Designing a nanobody against yeast profilin

The starting design is a 125-residue nanobody that rests its three CDR loops on a mostly helical face of profilin from the budding yeasts (Saccharomycetales). Nothing here was measured: structures and binding outcomes alike are computed.

Target: MSWQAYTDNLIATGKIDRAALYSRAGDSQWAQSQNLVLGGGEIQELAQGYDNPSELQAKGLHVQGQKYFLIKADDRSIYGKHDAEGIIAVRTKQTILIGHYPAGVQAGEATTIVEKLADYLISVGY

Starting nanobody: QVQLQESGGGLVQAGGSLRLSCAASGRTFRIAMTGWFRQAPGKEREFVATINLIFDRTYYTDSVKGRFTISRDNAKNTVYLQMNSLKPDDTAVYYCAAGDYLSTEYNDESEYDYWGQGTQVTVSS

The two are predicted to dock like this:
């Protein structure tokens, strides 16, 4: 199995311009496309936010040094926004699936795309 | 774990149409992509079309673009190949194939884990 194929397929939708797949704990990157790489503090902030969102609620989420204003955080889904672009980060059984969408893409379209792939990963045990 | 059954093959005159069906049974939730390959007598099996079942993205070999359409009916676990404007060169055994994982190498047979028995399509002049 190639994890790279999953992040590449997000890019191929034309709505997600950068993508990454991390272990659920955030301790390793399984794949990325178009240079979406979270630093150790950034991925740990995100990974912990699914179970304890108070820090994200107070300070937002950080991706490659850019602060995103928190739109949603629950046990599965964390969405952040900066101007007209955003981050969709969905936790599955074994992974965190992350997509960035650029200005001009509707947040709902990006959300549906990332959530659909997350649903598939969950259905096959990831 | 997954069984594929093709149907809809037959004899048709050039310019005619056929619709092939590929019905999946078994652990169908695993299937991420379904495609069609064909093999004419004395030739290597070649890629025809595939559909990414997660995003409904479709891919076609050049010789069938604009004539063939791959689609799916999720409720029936069935993928279709609508073949229009058929030519004698389209004569082949058509095989349905399914892969358990997404692949960007959608035209590579090795990326498909399950295969049907094939259905004959014969296009006469």
């Amino acid at each position: 199995m190639s994890w790279q194929a999953y992040t590449d397929n997000l890019i191929a939708t034309g709505k997600i311009d950068r993508a990454a797949l991390y272990s659920r704990a955030g301790d390793s990157q399984w794949a990325q496309s178009q240079n979406l790489v979270l630093g150790g503090g950034e991925i740990q902030e995100l990974a912990q936010g699914y179970d304890n969102p108070s820090e994200l609620q107070a300070k937002g989420l950080h991706v490659q040094g850019q602060k995103y204003f928190l739109i949603k955080a629950d046990d599965r889904s964390i969405y952040g926004k900066h101007d007209a672009e955003g981050i969709i980060a969905v936790r599955t059984k074994q992974t965190i699936l992350i997509g960035h969408y650029p200005a001009g893409v509707q947040a709902g379209e990006a959300t549906t795309i990332v959530e659909k792939l997350a649903d598939y990963l969950i259905s096959v045990g990831y | 774990q997954v069984q594929l059954q093709e149907s809809g093959g037959g004899l048709v005159q050039a310019g005619g149409s056929l619709r092939l069906s590929c019905a999946a049974s078994g652990r169908t939730f695993r299937i991420a992509m379904t495609g069609w390959f064909r093999q004419a007598p004395g030739k290597e099996r070649e890629f025809v079309a595939t559909i990414n079942l997660i995003f409904d993205r479709t891919y076609y070999t050049d010789s069938v673009k604009g004539r063939f359409t791959i689609s799916r009916d999720n409720a029936k676990n069935t993928v279709y190949l609508q073949m229009n404007s058929l030519k004698p060169d389209d004569t082949a055994v058509y095989y349905c194939a399914a892969g358990d994982y997404l692949s960007t190498e959608y035209n590579d047979e090795s990326e498909y884990d399950y295969w049907g028995q094939g259905t004959q399509v014969t296009v006469s002049s």

Residues are numbered sequentially along each chain, not by an antibody scheme. The binder's CDR1 lies against target Y120. Its CDR2 spans target N9, A12, T13, I113, L117 and Y120, while CDR3 reaches target M1, Y6, N9 and Y120. Each candidate makes one swap in the baseline, the best design so far.

1. Q: Binder S103, in CDR3, only grazes target A5. Does S103I make the association less stable? A: No, it is predicted to become more stable, and this candidate becomes the baseline. I103 hydrogen-bonds to target N9 through its backbone, so the branched side chain may help indirectly, by shaping the loop.

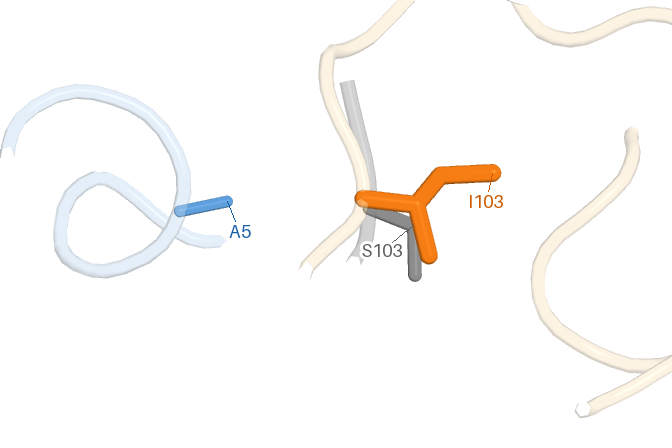
S103I near target A5, with the old side chain gray, the new one orange and target residues blue. Throughout, dashed lines are the polar contacts of just the one model drawn; the discussion ignores those that don't recur across predictions.

2. Q: Binder R57, in CDR2, lies against target A12 and hydrogen-bonds to its backbone. Which binds more tightly, the R57W candidate or the baseline? A: The baseline, by a wide predicted margin. W57 touches target N9, A12 and T13, but binder I54 loses target L117 and binder I103 loses its bond to N9. The bulky ring probably displaces the loops.

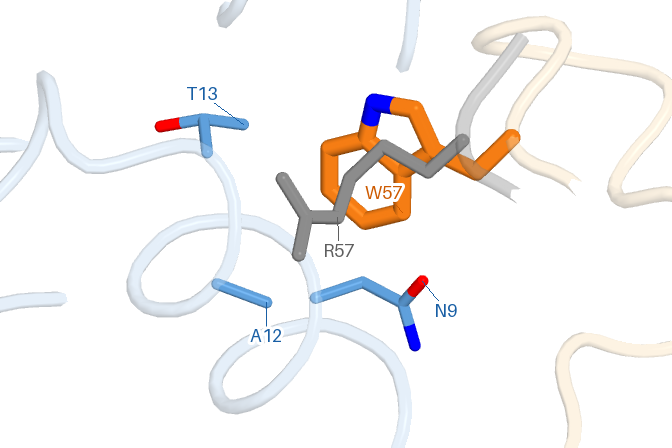
R57W with target N9, A12 and T13.

3. Q: Would the binder bind better or worse after R57S, which shortens that same side chain at target A12? A: Neither; predicted binding is similar. S57 makes no lasting contact with the target, which suggests that arginine's contacts bring little net benefit.

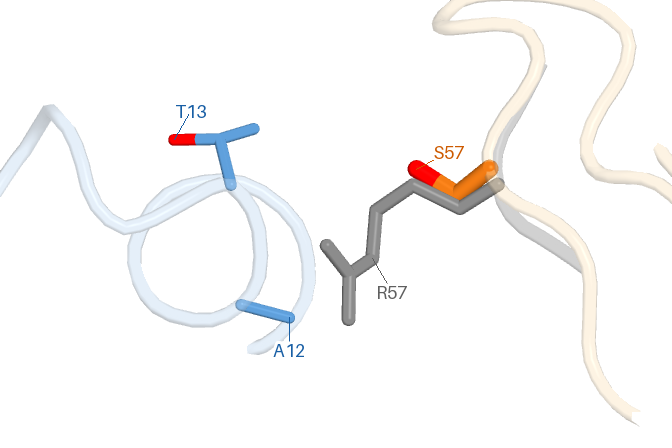
R57S with target A12 and T13.

4. Q: Binder Y101, in CDR3, rests on target M1. Can I order Y101I without worrying about losing binding? A: Yes, predicted binding holds steady, though the baseline stays. I101 touches target Y6, N9 and Y120, with backbone hydrogen bonds to the latter two, and binder F29 reaches target V124. Meanwhile binder N52 loses its bond to N9, and binder R57 moves from target A12 to T13. Gains and losses seem to cancel.

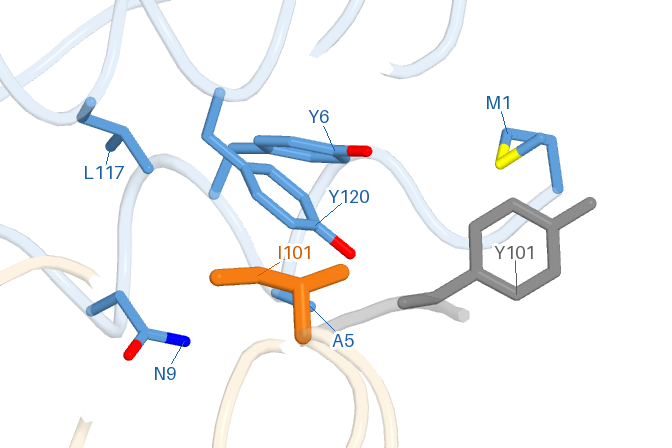
Y101I with target M1, Y6, N9 and Y120.

5. Q: Binder L102, in CDR3, nestles against target Y6 and N9. Is L102G likely to make the binder stickier? A: No, it is predicted to be far less sticky, and no reliable binding arrangement emerges. Glycine removes the nonpolar side chain, probably leaving a gap beside Y6, and may loosen the loop.

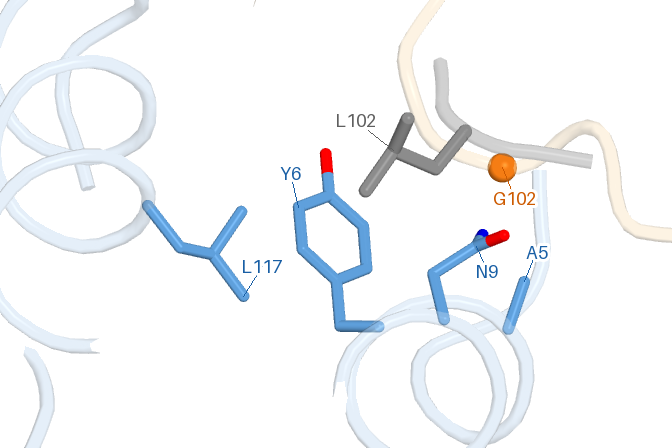
L102G with target A5, Y6, N9 and L117.

6. Q: Binder I54, in CDR2, sits against target K116, L117 and Y120. Does I54Y make the association less stable? A: Yes, far less stable in the prediction, with the binder's placement uncertain. A patch that suits a compact aliphatic group may have no room for a long, rigid ring.

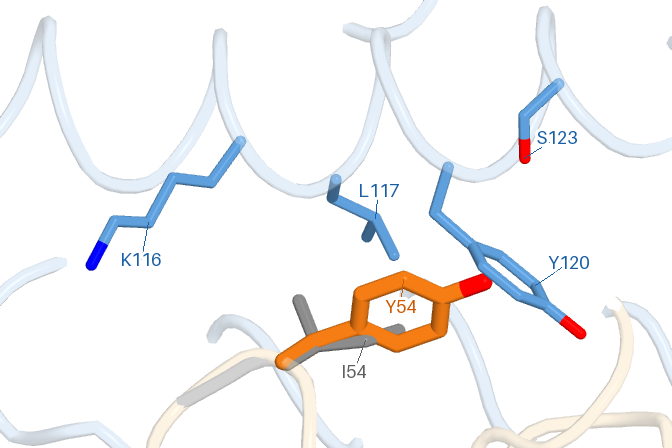
I54Y laid onto the earlier design's pose, with target K116, L117 and Y120.

7. Q: Binder F55, in CDR2, covers target N9, T13 and I113. Which binds more tightly, the F55R candidate or the baseline? A: The baseline is predicted to bind much more tightly, and the candidate cannot be placed with confidence. Arginine probably substitutes poorly for a flat, nonpolar ring, bringing charge onto a partly hydrophobic surface near target K116.

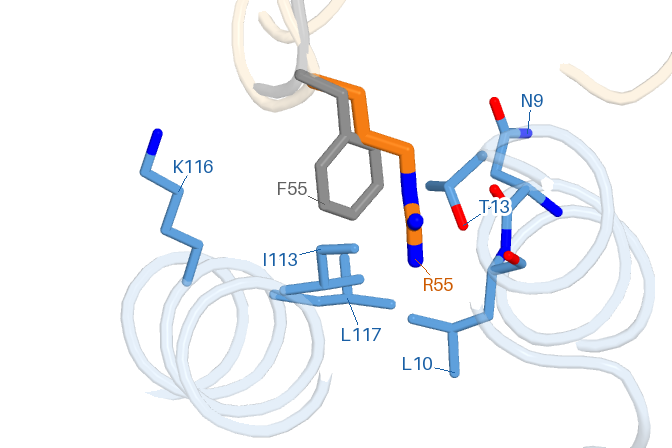
F55R laid onto the earlier design's pose, with target N9, T13, I113 and K116.

8. Q: Binder I31, in CDR1, just brushes target Y120. Would binding be better or worse after I31V? A: Neither; it is expected to be similar. V31 has no consistent target contact, as fits a peripheral position. Binder I103 loses its bond to target N9 at no evident cost, so that bond alone may matter little.

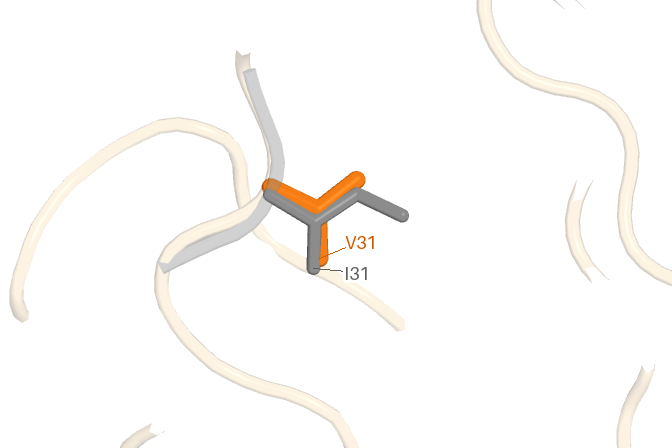
I31V, with no target residue close enough to be drawn.

9. Q: Can I order L102Q, replacing the binder leucine against target Y6 and N9, without worrying about losing binding? A: No, predicted binding drops sharply. Q102 only skims target M1, S2 and A5. Binder N52 loses its bond to N9, binder R57 shifts from target A12 to T13, and a new salt bridge from binder D56 to target K116 does not compensate. Together with the glycine result, this suggests that the position needs nonpolar bulk.

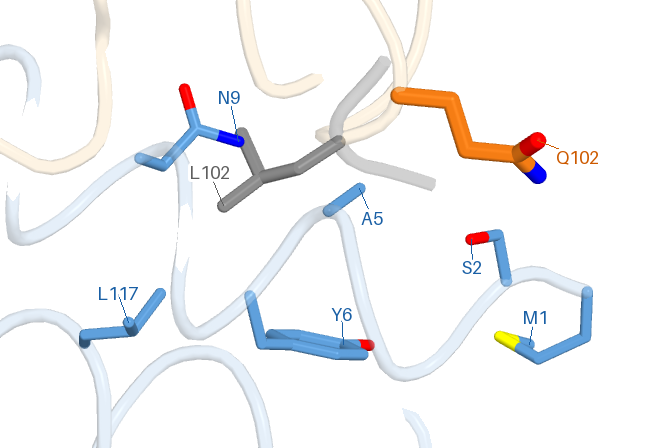
L102Q with target M1, S2, A5, Y6 and N9.

10. Q: Binder A32, in CDR1, lies against target Y120. Is A32I likely to make the binder stickier? A: No, it is modelled as much less sticky. I32 still touches Y120, but binder I54 loses target L117 and binder I103 loses its bond to target N9. The extra bulk probably keeps the binder from seating fully.

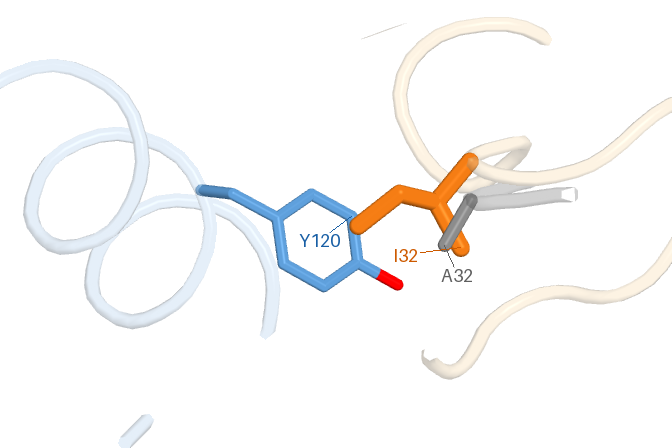
A32I with target Y120.

11. Q: Binder N52, in CDR2, hydrogen-bonds to target N9. Does N52T make the association less stable? A: Yes, predicted stability falls steeply, and no dependable pose is found. Threonine may be too short to reach N9. Since Y101I loses that bond without a net penalty, the branched side chain may also disturb CDR2 itself.

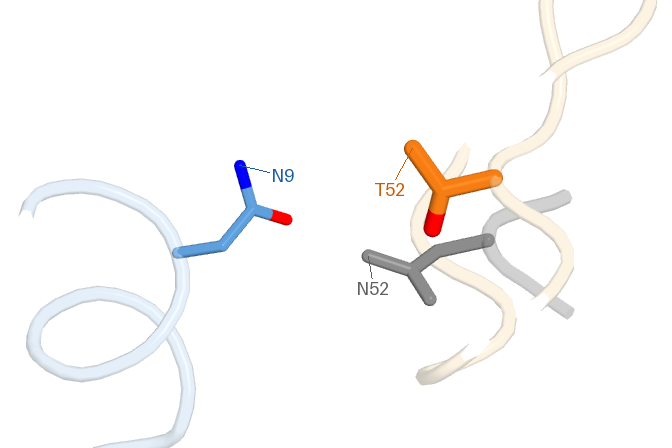
N52T with target N9.

12. Q: Binder D100, in CDR3, hydrogen-bonds through its backbone to target Y120. Which binds more tightly, the D100Y candidate or the baseline? A: The baseline, by far, in the prediction. Y100 keeps the bond and binder R30 reaches target V124, while binder I103 loses its bond to target N9. These changes hardly explain so large a drop; aspartate may support the loop's shape.

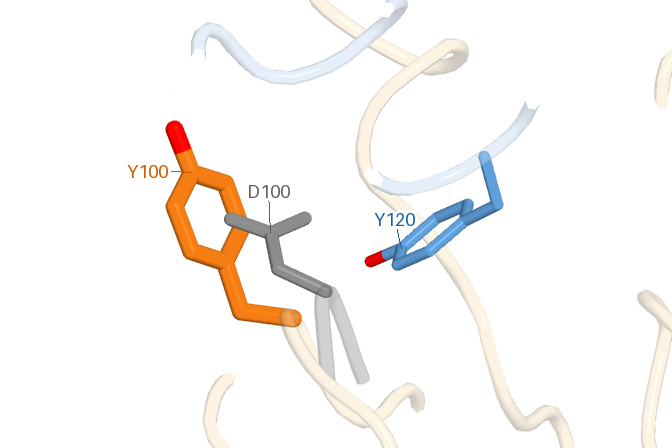
D100Y with target Y120.

13. Q: Would binding be better or worse after Y101R, replacing the binder tyrosine that rests on target M1? A: It is predicted to be far better, and this candidate becomes the baseline. R101 still touches M1. Binder L102 gains a backbone hydrogen bond to target Y6, binder R57 adds target T13, and binder F29 reaches target V124. No salt bridge appears, so the flexible side chain may instead let the whole interface settle closer.

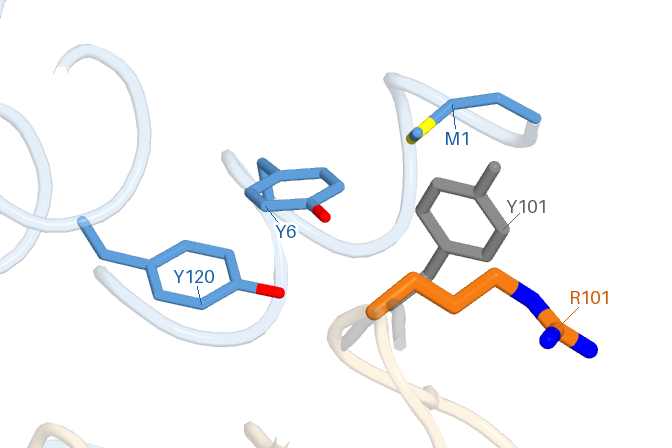
Y101R with target M1, Y6 and Y120.

14. Q: Binder R30, in CDR1, makes a backbone hydrogen bond to target Y120. Can I order R30Y without worrying about losing binding? A: No, binding is expected to drop. Y30 keeps the bond and touches target V124, but binder F29 loses V124 and binder T104 loses a hydrogen bond to target D8. The ring may displace its neighbor and tilt the binder.

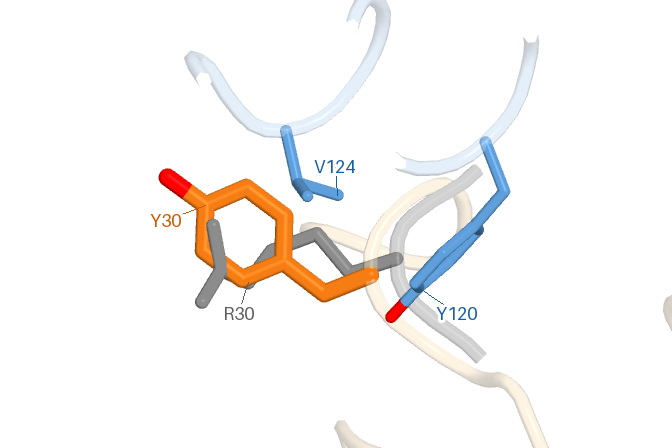
R30Y with target Y120 and V124.

15. Q: Binder R57 now lies against target A12 and T13 and bonds to the A12 backbone. Is R57L likely to make the binder stickier? A: Yes, it is predicted to be stickier, and the swap joins the baseline. L57 gives up the bond but keeps both packing contacts. Leucine probably suits the methyl groups of A12 and T13, reaching farther than serine without tryptophan's bulk or arginine's charge.

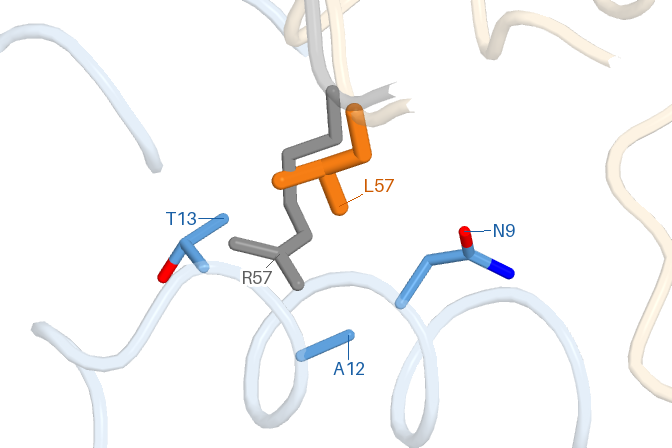
R57L with target N9, A12 and T13.

16. Q: Does R30E, reversing the charge of the binder residue whose backbone bonds to target Y120, make the association less stable? A: No, predicted stability is about the same, and the baseline stays. E30 keeps the bond. Charge seems unimportant here, although the tyrosine result suggests that shape matters.

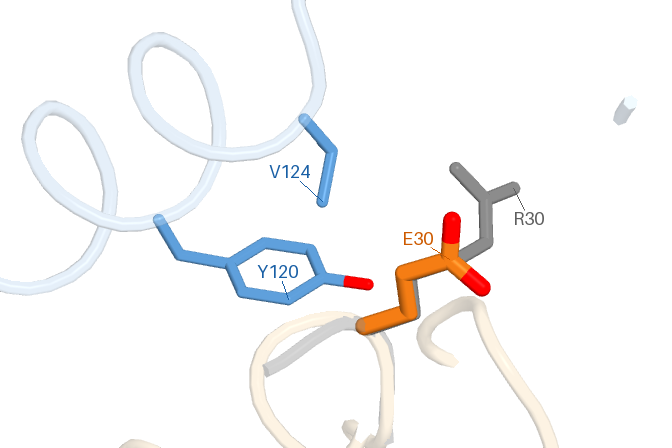
R30E with target Y120 and V124.

17. Q: Binder F29, in CDR1, now only lightly touches target Y120, S123 and V124. Which binds more tightly, the F29H candidate or the baseline? A: Neither; they look equivalent in the prediction, so the baseline stays. H29 grazes the same residues, and such loose contact probably accommodates either ring.

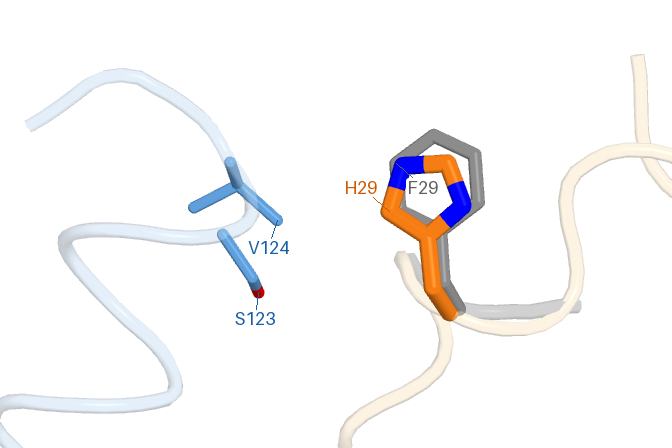
F29H with target S123 and V124.

The best design is S103I+Y101R+R57L. It is predicted to bind far better than the start, with a confidently modelled interface.

Final nanobody: QVQLQESGGGLVQAGGSLRLSCAASGRTFRIAMTGWFRQAPGKEREFVATINLIFDLTYYTDSVKGRFTISRDNAKNTVYLQMNSLKPDDTAVYYCAAGDRLITEYNDESEYDYWGQGTQVTVSS

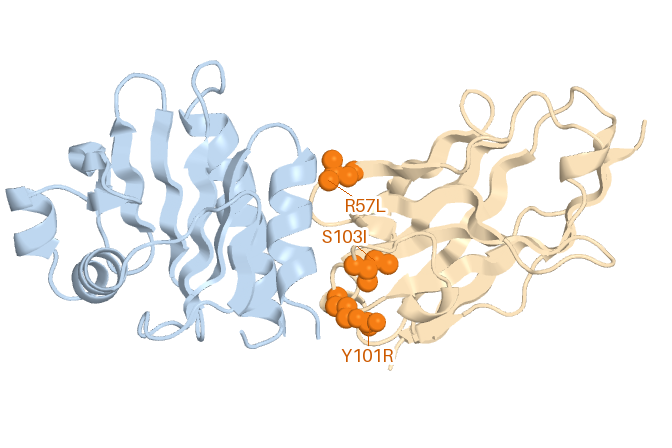
The whole final complex, with the target pale blue, the binder pale orange and side chains that differ from the start as orange spheres.

What does this target want? The predictions favor nonpolar side chains of fitting size at the center: binder I54 against target K116, L117 and Y120, binder F55 over target N9, L10, T13, I113 and L117, and binder L102 against target Y6 and N9. They favor a small residue at binder position 32 beside target Y120, and a medium aliphatic one at 57 over target A12 and T13.

Around this core, they favor keeping binder N52 paired with target N9, retaining D100, and using arginine at 101 and isoleucine at 103. Binder backbone bonds to target Y6, N9 and Y120 complete the interface, along with the bond from binder T104 to target D8. Binder positions 29 and 31 tolerate the conservative swaps tried, and 30 accepts either charge.

The predictions disfavor large rings at binder positions 30, 54, 57 and 100, extra bulk at 32, threonine at 52, arginine at 55, and glycine or glutamine at 102. A new contact is worth little if it unseats the core.